Interviewer: What surface does the binder cover on our target, myeloid differentiation factor 88 from scallops (Pectinidae)?

Designer: A patch in the C-terminal part of the chain, mostly loops, mixing hydrophobic side chains with charged and polar ones. Nothing here is measured: the structures and all effects on binding are model predictions.

Interviewer: The target sequence is: MDENEEIETLIKSMEDVKLKSLNNGCRRKIGMLLDPEGSLIPDSDMFNDWGGYAELLNFSQPEIENLKRHKSPTQEMLHLWTTRKYPEPTVGNLIRFLYQLERVDVITDCRNMIERDVKKWKENEKSIEDMYNDPTFRDPNLNATSNPPSRKTPESVPEVEREHEMYYDCFVIYNPDAPDQLDFVKEMSGILEGPEYNLRLFIPWRDYLVGTAMHSVSAAIIEKKCRRCAVILSKSFNNSPAADFQLKFAHALSPGARQKRVIPIVIEKMEVPNILNFVAPAPFYNVGIRHWQWPRVAATIKSELLPDPETWLPEYDAWNIKLDTADITKRELWGVTLATQIYPEEKPVEVPDVDAQRKKHKNKKSGK

The starting binder, a 72-residue miniprotein, is: MERLLKKLELAGKIIKEALKKFGEGNEVDIDLSVMPNLDDPNDYVVDLNILFNDGTQVWAYFKGDTVYFKVQ

Here is the predicted structure of the unmutated complex.
Amino acid sequence: MDENEEIETLIKSMEDVKLKSLNNGCRRKIGMLLDPEGSLIPDSDMFNDWGGYAELLNFSQPEIENLKRHKSPTQEMLHLWTTRKYPEPTVGNLIRFLYQLERVDVITDCRNMIERDVKKWKENEKSIEDMYNDPTFRDPNLNATSNPPSRKTPESVPEVEREHEMYYDCFVIYNPDAPDQLDFVKEMSGILEGPEYNLRLFIPWRDYLVGTAMHSVSAAIIEKKCRRCAVILSKSFNNSPAADFQLKFAHALSPGARQKRVIPIVIEKMEVPNILNFVAPAPFYNVGIRHWQWPRVAATIKSELLPDPETWLPEYDAWNIKLDTADITKRELWGVTLATQIYPEEKPVEVPDVDAQRKKHKNKKSGK
Amino acid sequence: MERLLKKLELAGKIIKEALKKFGEGNEVDIDLSVMPNLDDPNDYVVDLNILFNDGTQVWAYFKGDTVYFKVQ
Repeated sequence: MDENEEIETLIKSMEDVKLKSLNNGCRRKIGMLLDPEGSLIPDSDMFNDWGGYAELLNFSQPEIENLKRHKSPTQEMLHLWTTRKYPEPTVGNLIRFLYQLERVDVITDCRNMIERDVKKWKENEKSIEDMYNDPTFRDPNLNATSNPPSRKTPESVPEVEREHEMYYDCFVIYNPDAPDQLDFVKEMSGILEGPEYNLRLFIPWRDYLVGTAMHSVSAAIIEKKCRRCAVILSKSFNNSPAADFQLKFAHALSPGARQKRVIPIVIEKMEVPNILNFVAPAPFYNVGIRHWQWPRVAATIKSELLPDPETWLPEYDAWNIKLDTADITKRELWGVTLATQIYPEEKPVEVPDVDAQRKKHKNKKSGK
Repeated sequence: MERLLKKLELAGKIIKEALKKFGEGNEVDIDLSVMPNLDDPNDYVVDLNILFNDGTQVWAYFKGDTVYFKVQ
């Protein structure tokens, strides 16, 4: 097989796939391979590492110096690239520039992860498109419920939506036709919108104008006007097509391992939807201790804006590493979701010494 | 069967360490749920939530051969 021809085929297949489709595991692996100091490319003034890559992306020298200050210059570079227009941040271009940097080894080593992430992203995009176009999810039943808000019209909301300012801390995804769901949302609103927390919740059926096209209004509000979404989970949740659409849409907006947009609040013991397997729930089914949870939920709704420096918080992804319960209190793992496989007999996968040494050097520099 | 027992063994270790590290001076709620995996009839989901009154949560979710673990 001609290696160049195989790579060109791969690039072509991914030239329209947005770079953000790549999850944190894939980005971390690319970083492990590009963060080490590379070699000078023959007949070139460019090195085949993250610095050379940043030059291909037209990062300025001050920007390149700033990248050095991060634990992974590669991961920060890829993050910043996703916010830029040129060169276009696509997976095809990622592979194209790796090839231009003469780093076919990175392409080969990451190919399976890249293809997996791209496949999931394409399926997710199709699912969103199908939801917008599905007649059953145009949801004529939204106008038939007995629970619209008795409030001023939401017509001012569409105009504000176009300005891209956030008006709401959290969109509440629930089934208003189920008494357990409605009762909980009333409690939630009373506490979280009260003076102690002073949060601004968007609660469907309270805050909508009766007769509006709820799917398209909800999608716009979730996408453009809400920082977070809380989904209220009980067995009765599954009986609402509108709530199911809203959950899937909110999930699709935050692909990857750093998904913090959706907060699962579980009010009844149940297996949660598969798309939420990676997100720690707020378990509210023990009513007697809900007062422990309200401060935490409020902090979680706010924390996406405060403690998450965009998308470059360290993520720990330990494939084939035995879970070490003795590490439960380590501060660098706090708030990070670990995912590992359970095997009867296995050794931890050792982090390459170069990467560990680089992390130590970066930590020493940053801790000075 | 054997996978479920391994999951429960790991869950027990997590509970022990969580109580050791976060239990002093706190009230605790421990909830461990075992339910059939709807995607694999030969597997059980184990869902562990340890809550302390200071707001700390230790969460472990065992599905298939994977565990998702978070302390927050």

Each round makes replacements in the baseline, the best binder so far. What do K13R in the helix and V71T in strand 4 do?

Designer: They are predicted to destabilize the complex, so the baseline stays. The binder shifts, and R13 reaches target W334 as binder F22 leaves it. V71 lay against target I328 and W334 and bonded to the G335 backbone; the more polar T71 keeps none of this. That loss may matter, though the replacements aren't tested separately.

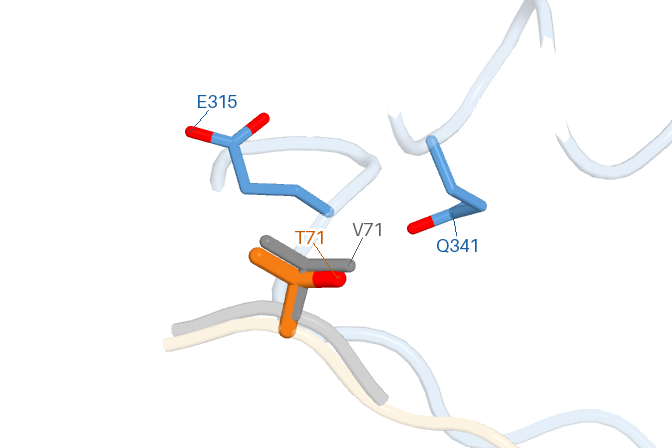
V71T near target E315 and Q341, with the old binder overlaid on the new pose (old side chain gray, new orange, target residues blue). Only one of the repeated predictions is pictured each time, with dashes for its possible hydrogen bonds; some don't hold up in repeat predictions, and the text doesn't count them.

Interviewer: And E17F in the helix, with V67N in strand 4?

Designer: The pair is predicted to destabilize the complex severely, with no reliable pose, and is dropped. E17 rested on target T325 and I328, while V67 paired with the T340 backbone and touched I342. Asparagine may suit that strand and its greasy neighbor poorly, but the new contacts are unknown.

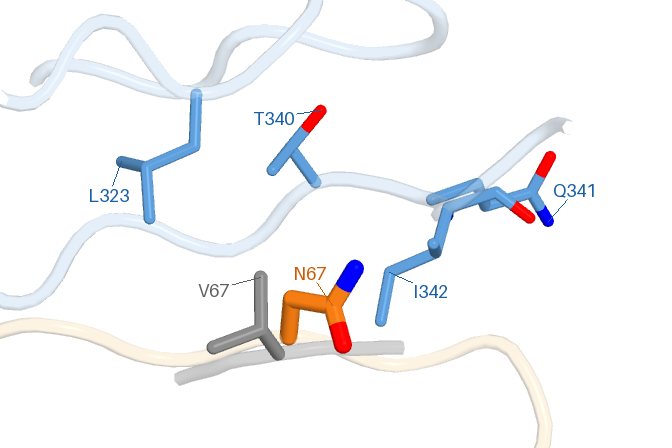
V67N overlaid on the earlier pose, beside target L323, T340, Q341 and I342.

Interviewer: What about Y61R alone, in strand 3?

Designer: It is predicted to stabilize the complex and becomes the baseline. Tyrosine simply leaned on target N277. In a shifted pose, arginine hydrogen-bonds to the backbone of L276 and N277. Its long reach and donor-rich tip probably suit the loop's exposed carbonyls.

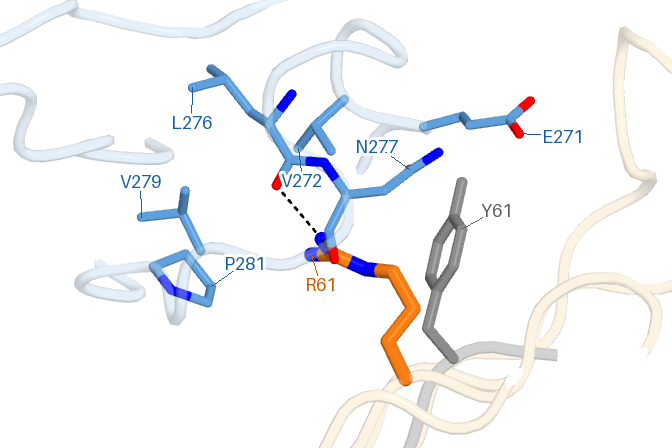
Y61R with target E271, V272, L276, N277, V279 and P281.

Interviewer: Suppose strand 3 takes W59Y and R61Y.

Designer: That is predicted to destabilize the complex greatly, and no trustworthy pose emerges. We keep W59, whose broad ring covers target F278 through P281, and R61 with its backbone bonds. The starting design has a pose with Y61, so that reversal alone seems an insufficient explanation.

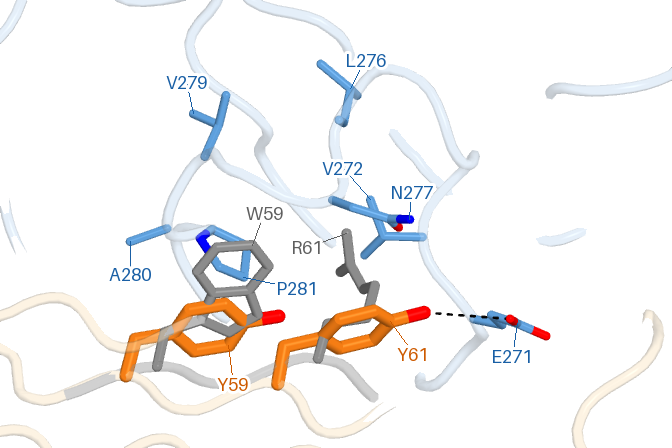
W59Y and R61Y among target E271, V272, L276, N277 and V279 through P281.

Interviewer: What if W59Y comes with L51F, in strand 2?

Designer: This combination is predicted to destabilize the complex, so the baseline holds. F51 retains leucine's contacts with target P283, I289 and W292, trading Q293 for R296. Y59 bonds to the N277 backbone but loses F278. As the pose shifts, binder R61 gains a salt bridge to target E271, while binder N49 loses P283 and Y285. New polar bonds may not repay the lost packing.

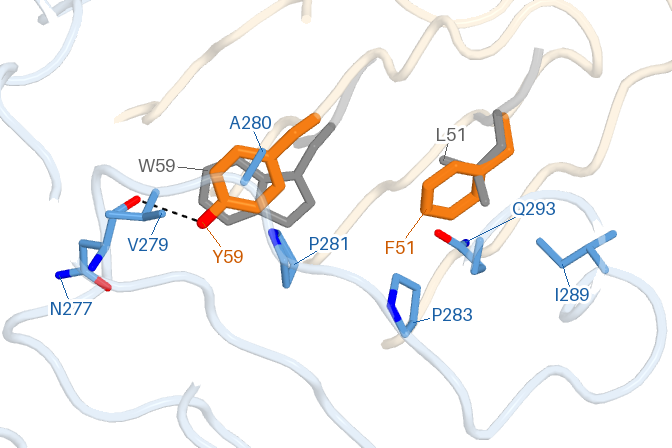
W59Y and L51F near target N277, V279, A280, P281, P283, I289 and Q293.

Interviewer: How do L38Q, in a loop, and K70E, in strand 4, fare?

Designer: Together they are predicted to stabilize the complex, and both enter the baseline. Q38 keeps leucine's contacts with target E271, and its amide adds hydrogen bonds to N274 and the V272 backbone. K70 only touched target A280; E70 also forms a salt bridge with K260, bonds to T337 and lies along G335 and V336. The pose shifts too, bringing binder R3 and K6 against target Y343. Both replacements find plausible partners, so neither gets sole credit.

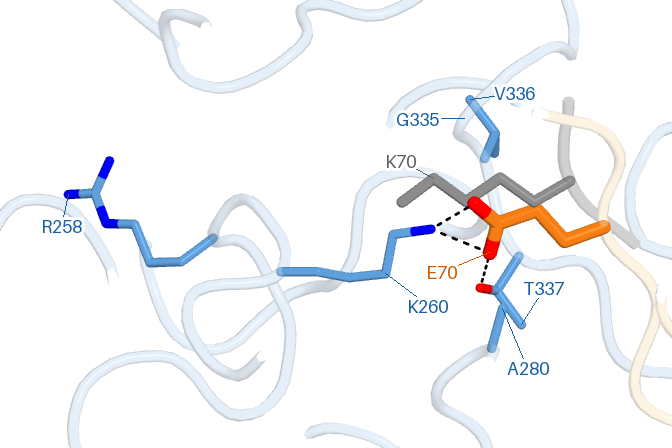
K70E with target R258, K260, A280, G335, V336 and T337.

Interviewer: Next come D29Y in strand 1, N53R in a loop and V67I.

Designer: Predicted stability is essentially unchanged, and so is the baseline. Y29 preserves aspartate's hydrogen bond to target N286 and adds contact with W292, which binder L51 loses. R53 rests on W292 as asparagine did. I67 still pairs with target T340 but leaves L323. Gains and losses may cancel.

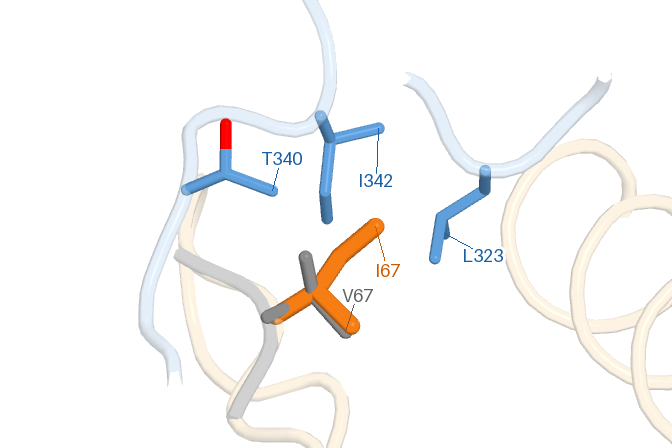
V67I beside target L323, T340 and I342.

Interviewer: What happens with F52Y in strand 2, K63E in strand 3 and E70H?

Designer: They are predicted to destabilize the complex sharply, leaving the pose uncertain, and are discarded. F52 hardly met the target, but K63 had a salt bridge to target E271, and E70 one to K260. E63 would face a like charge, and histidine cannot supply a negative one, so disrupted charge pairing is a reasonable guess.

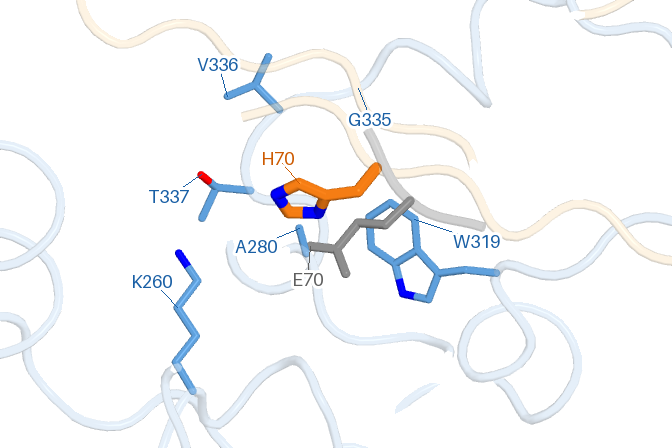
E70H near target K260, A280, W319 and G335 through T337.

Interviewer: And F22S in the helix, G64V in a loop and Y68W in strand 4?

Designer: This set is predicted to destabilize the complex heavily, with no dependable pose, so we keep the baseline. Serine removes the ring that met target W334. Valine may strain the loop where glycine only grazed the target, and tryptophan may crowd tyrosine's place against target N277, F278 and A339. Any could contribute.

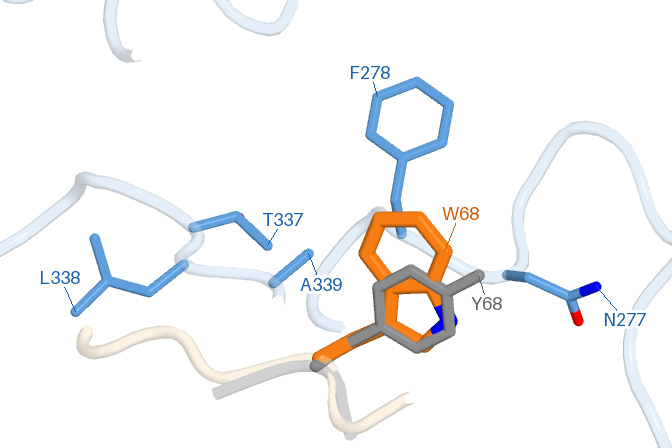
Y68W overlaid on the earlier pose, with target N277, F278, T337, L338 and A339.

Interviewer: How about N53V with V67L?

Designer: They are predicted to leave stability about where it is, and aren't retained. V53 still touches target W292. L67 keeps the T340 backbone pairing and L323 contact, though it loses I342. Both positions seem to tolerate some variation.

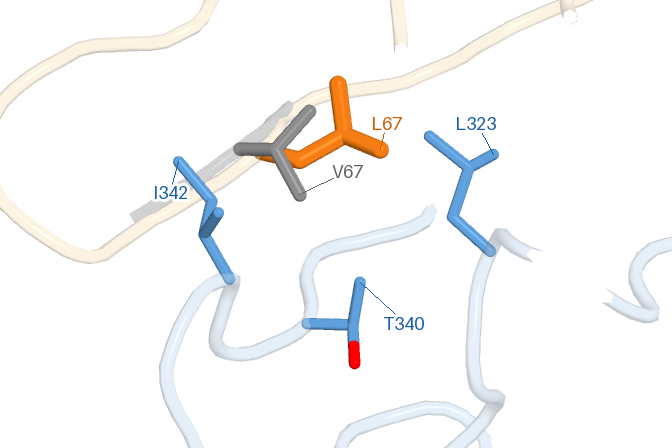
V67L with target L323, T340 and I342.

Interviewer: Take T56S in strand 3, with Y68R and E70L.

Designer: Those are predicted to destabilize the complex strongly, and the baseline stands. Position 56 has little target contact either way. In a shifted pose, R68 gains W319 and a salt bridge to E315 on the target but gives up F278 and A339. L70 touches target V279 and A280, without glutamate's bonds to K260 and T337. A new salt bridge evidently need not offset such losses.

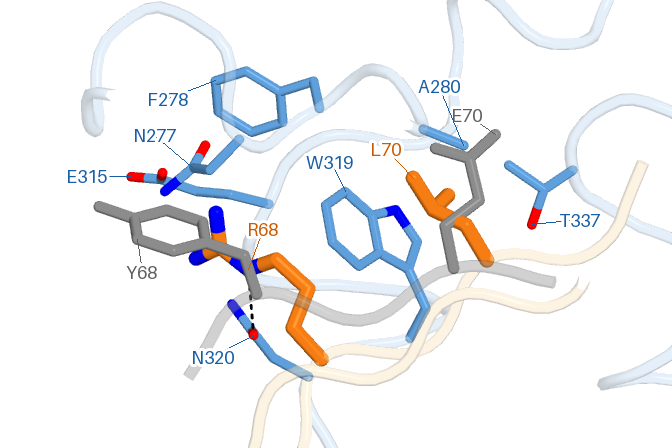
E70L and Y68R among target N277, F278, A280, E315, W319, N320 and T337.

Interviewer: What of L10F in the helix, plus Q57N and V58T in strand 3?

Designer: The three are predicted to destabilize the complex substantially and are set aside. Position 10 moves from target L323 to A326, and T58 loses valine's contact with I328. Q57 hydrogen-bonded to target R296 and the P281 backbone; N57 merely touches R296, perhaps because it is one carbon shorter.

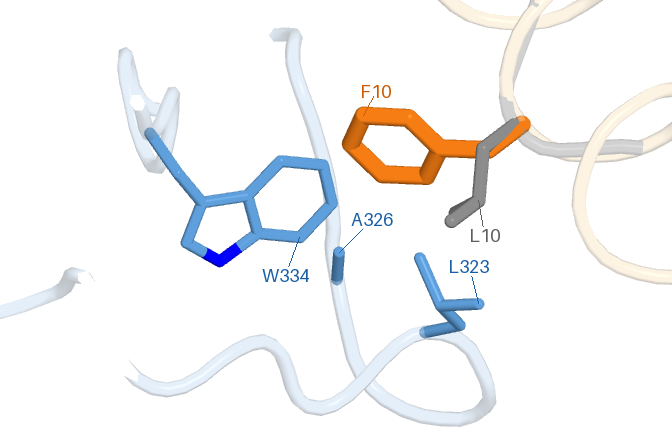
L10F near target L323, A326 and W334, with the old binder overlaid on the new pose.

Interviewer: And D31V in strand 1, with D39N in a loop?

Designer: They are predicted to destabilize the complex markedly, so neither stays. D31 formed a salt bridge with target K269 and a hydrogen bond with Y285; valine only rests against them. N39 keeps aspartate's bond to target N274, which points suspicion toward position 31.

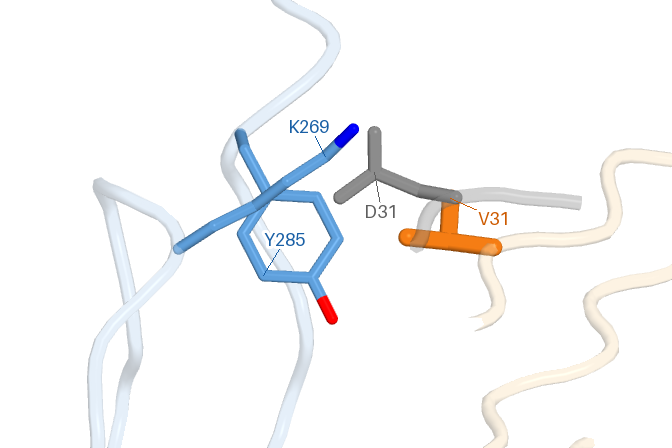
D31V with target K269 and Y285.

Interviewer: What does D31R do by itself?

Designer: It is predicted to destabilize the complex by a wide margin, and D31 remains. Arginine abandons target K269 and Y285 to bond with N286, and binder F22 loses target W334. This isolates position 31, and suggests that the nearby lysine calls for a negative partner.

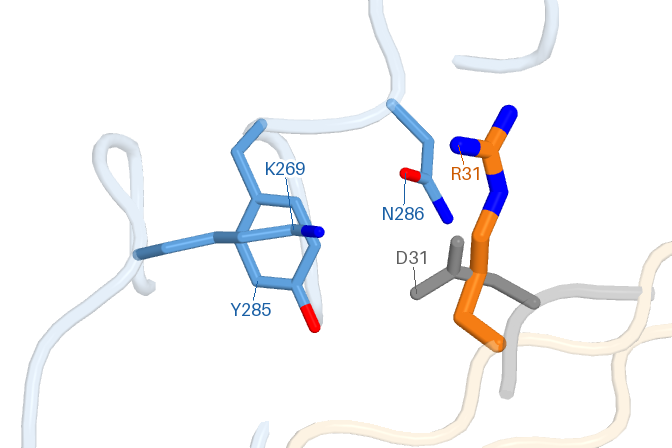
D31R beside target K269, Y285 and N286.

Interviewer: Consider M35F in strand 1 and V45A in strand 2.

Designer: Predicted stability hardly moves, so the baseline carries on. F35 covers target M270 and E271 as methionine did, and adds K269. Position 45 only brushes E271 with either side chain. The extra contact brings no evident benefit.

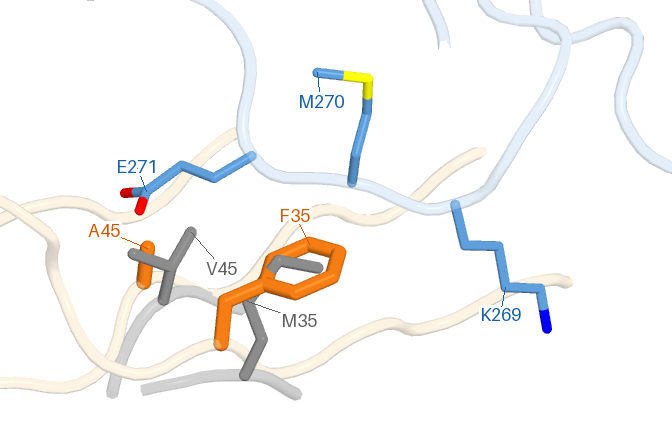
M35F and V45A near target K269, M270 and E271.

Interviewer: What about N53R and its loop neighbor D54N, together with V67I?

Designer: They are predicted to stabilize the complex, giving a new baseline. R53 stays on target W292, while N54 gains only a glancing touch of Y343. The larger change is a shift in pose: I67 pairs with the backbone of target I321 instead of T340, and nestles against I321 and L323. Binder R3, K6 and K7 also settle on L323, with R3 and K6 leaving Y343. N53R and V67I made no net difference alongside D29Y, so context seems to matter, and local contacts don't reveal what drives the shift.

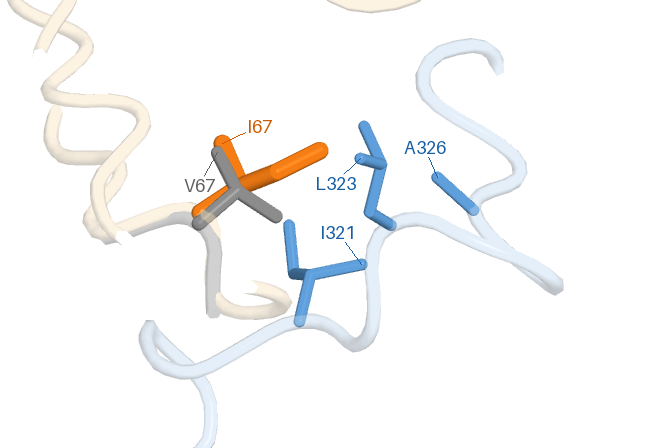
V67I with target I321, L323 and A326, with the old binder overlaid on the new pose.

Interviewer: And D31V with P36Y, both in strand 1?

Designer: That pair is predicted to destabilize the complex greatly and is dropped. The binder adopts a different pose. V31 scarcely reaches target K269 and Y285, losing the salt bridge, while Y36 meets K347 where proline had skimmed E271. This fits a need for aspartate at 31, though P36Y may contribute.

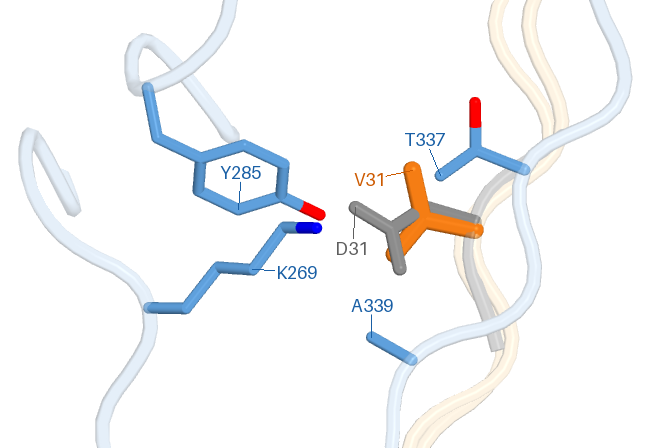
D31V near target K269, Y285, T337 and A339, with the old binder overlaid on the new pose.

Interviewer: Which design comes out best overall?

Designer: The one carrying L38Q, N53R, D54N, Y61R, V67I and K70E. Its modelled interface is confident, and it is predicted to stabilize the complex far more than the starting binder does.

Its sequence is: MERLLKKLELAGKIIKEALKKFGEGNEVDIDLSVMPNQDDPNDYVVDLNILFRNGTQVWARFKGDTIYFEVQ

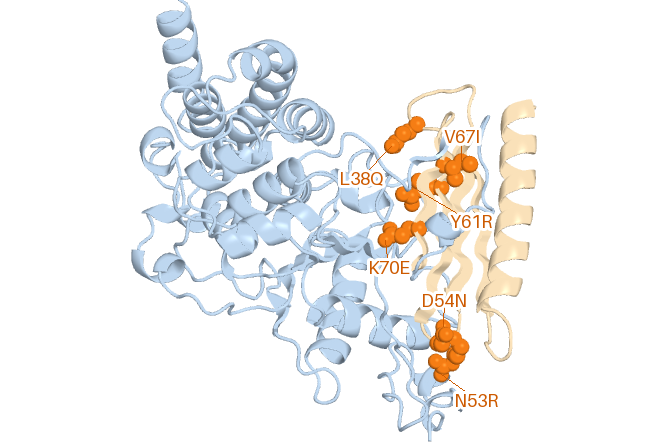
The whole final complex, target pale blue and binder pale orange, with side chains that differ from the start as orange spheres.

Interviewer: So what does this target want from a binder?

Designer: The predictions favor aspartate at binder position 31, facing target K269, and arginine at 61, bonding to the L276 and N277 backbone. Single replacements support both. With evidence only from combined replacements, they also favor E70 opposite target K260, K63 opposite E271, and glutamines at 38 and 57 reaching for N274 and R296.

For packing, they favor binder W59 over target F278 through P281, Y68 beside F278, L51 on P283 and W292, and F22 and V71 against W334. An aliphatic residue suits position 67, in a strand that pairs with the target's backbone. Positions 35 and 53 look more forgiving.

What they disfavor is removing or reversing the paired charges and, more tentatively, shrinking W59 or Q57 or putting polar side chains at 22, 67 or 71.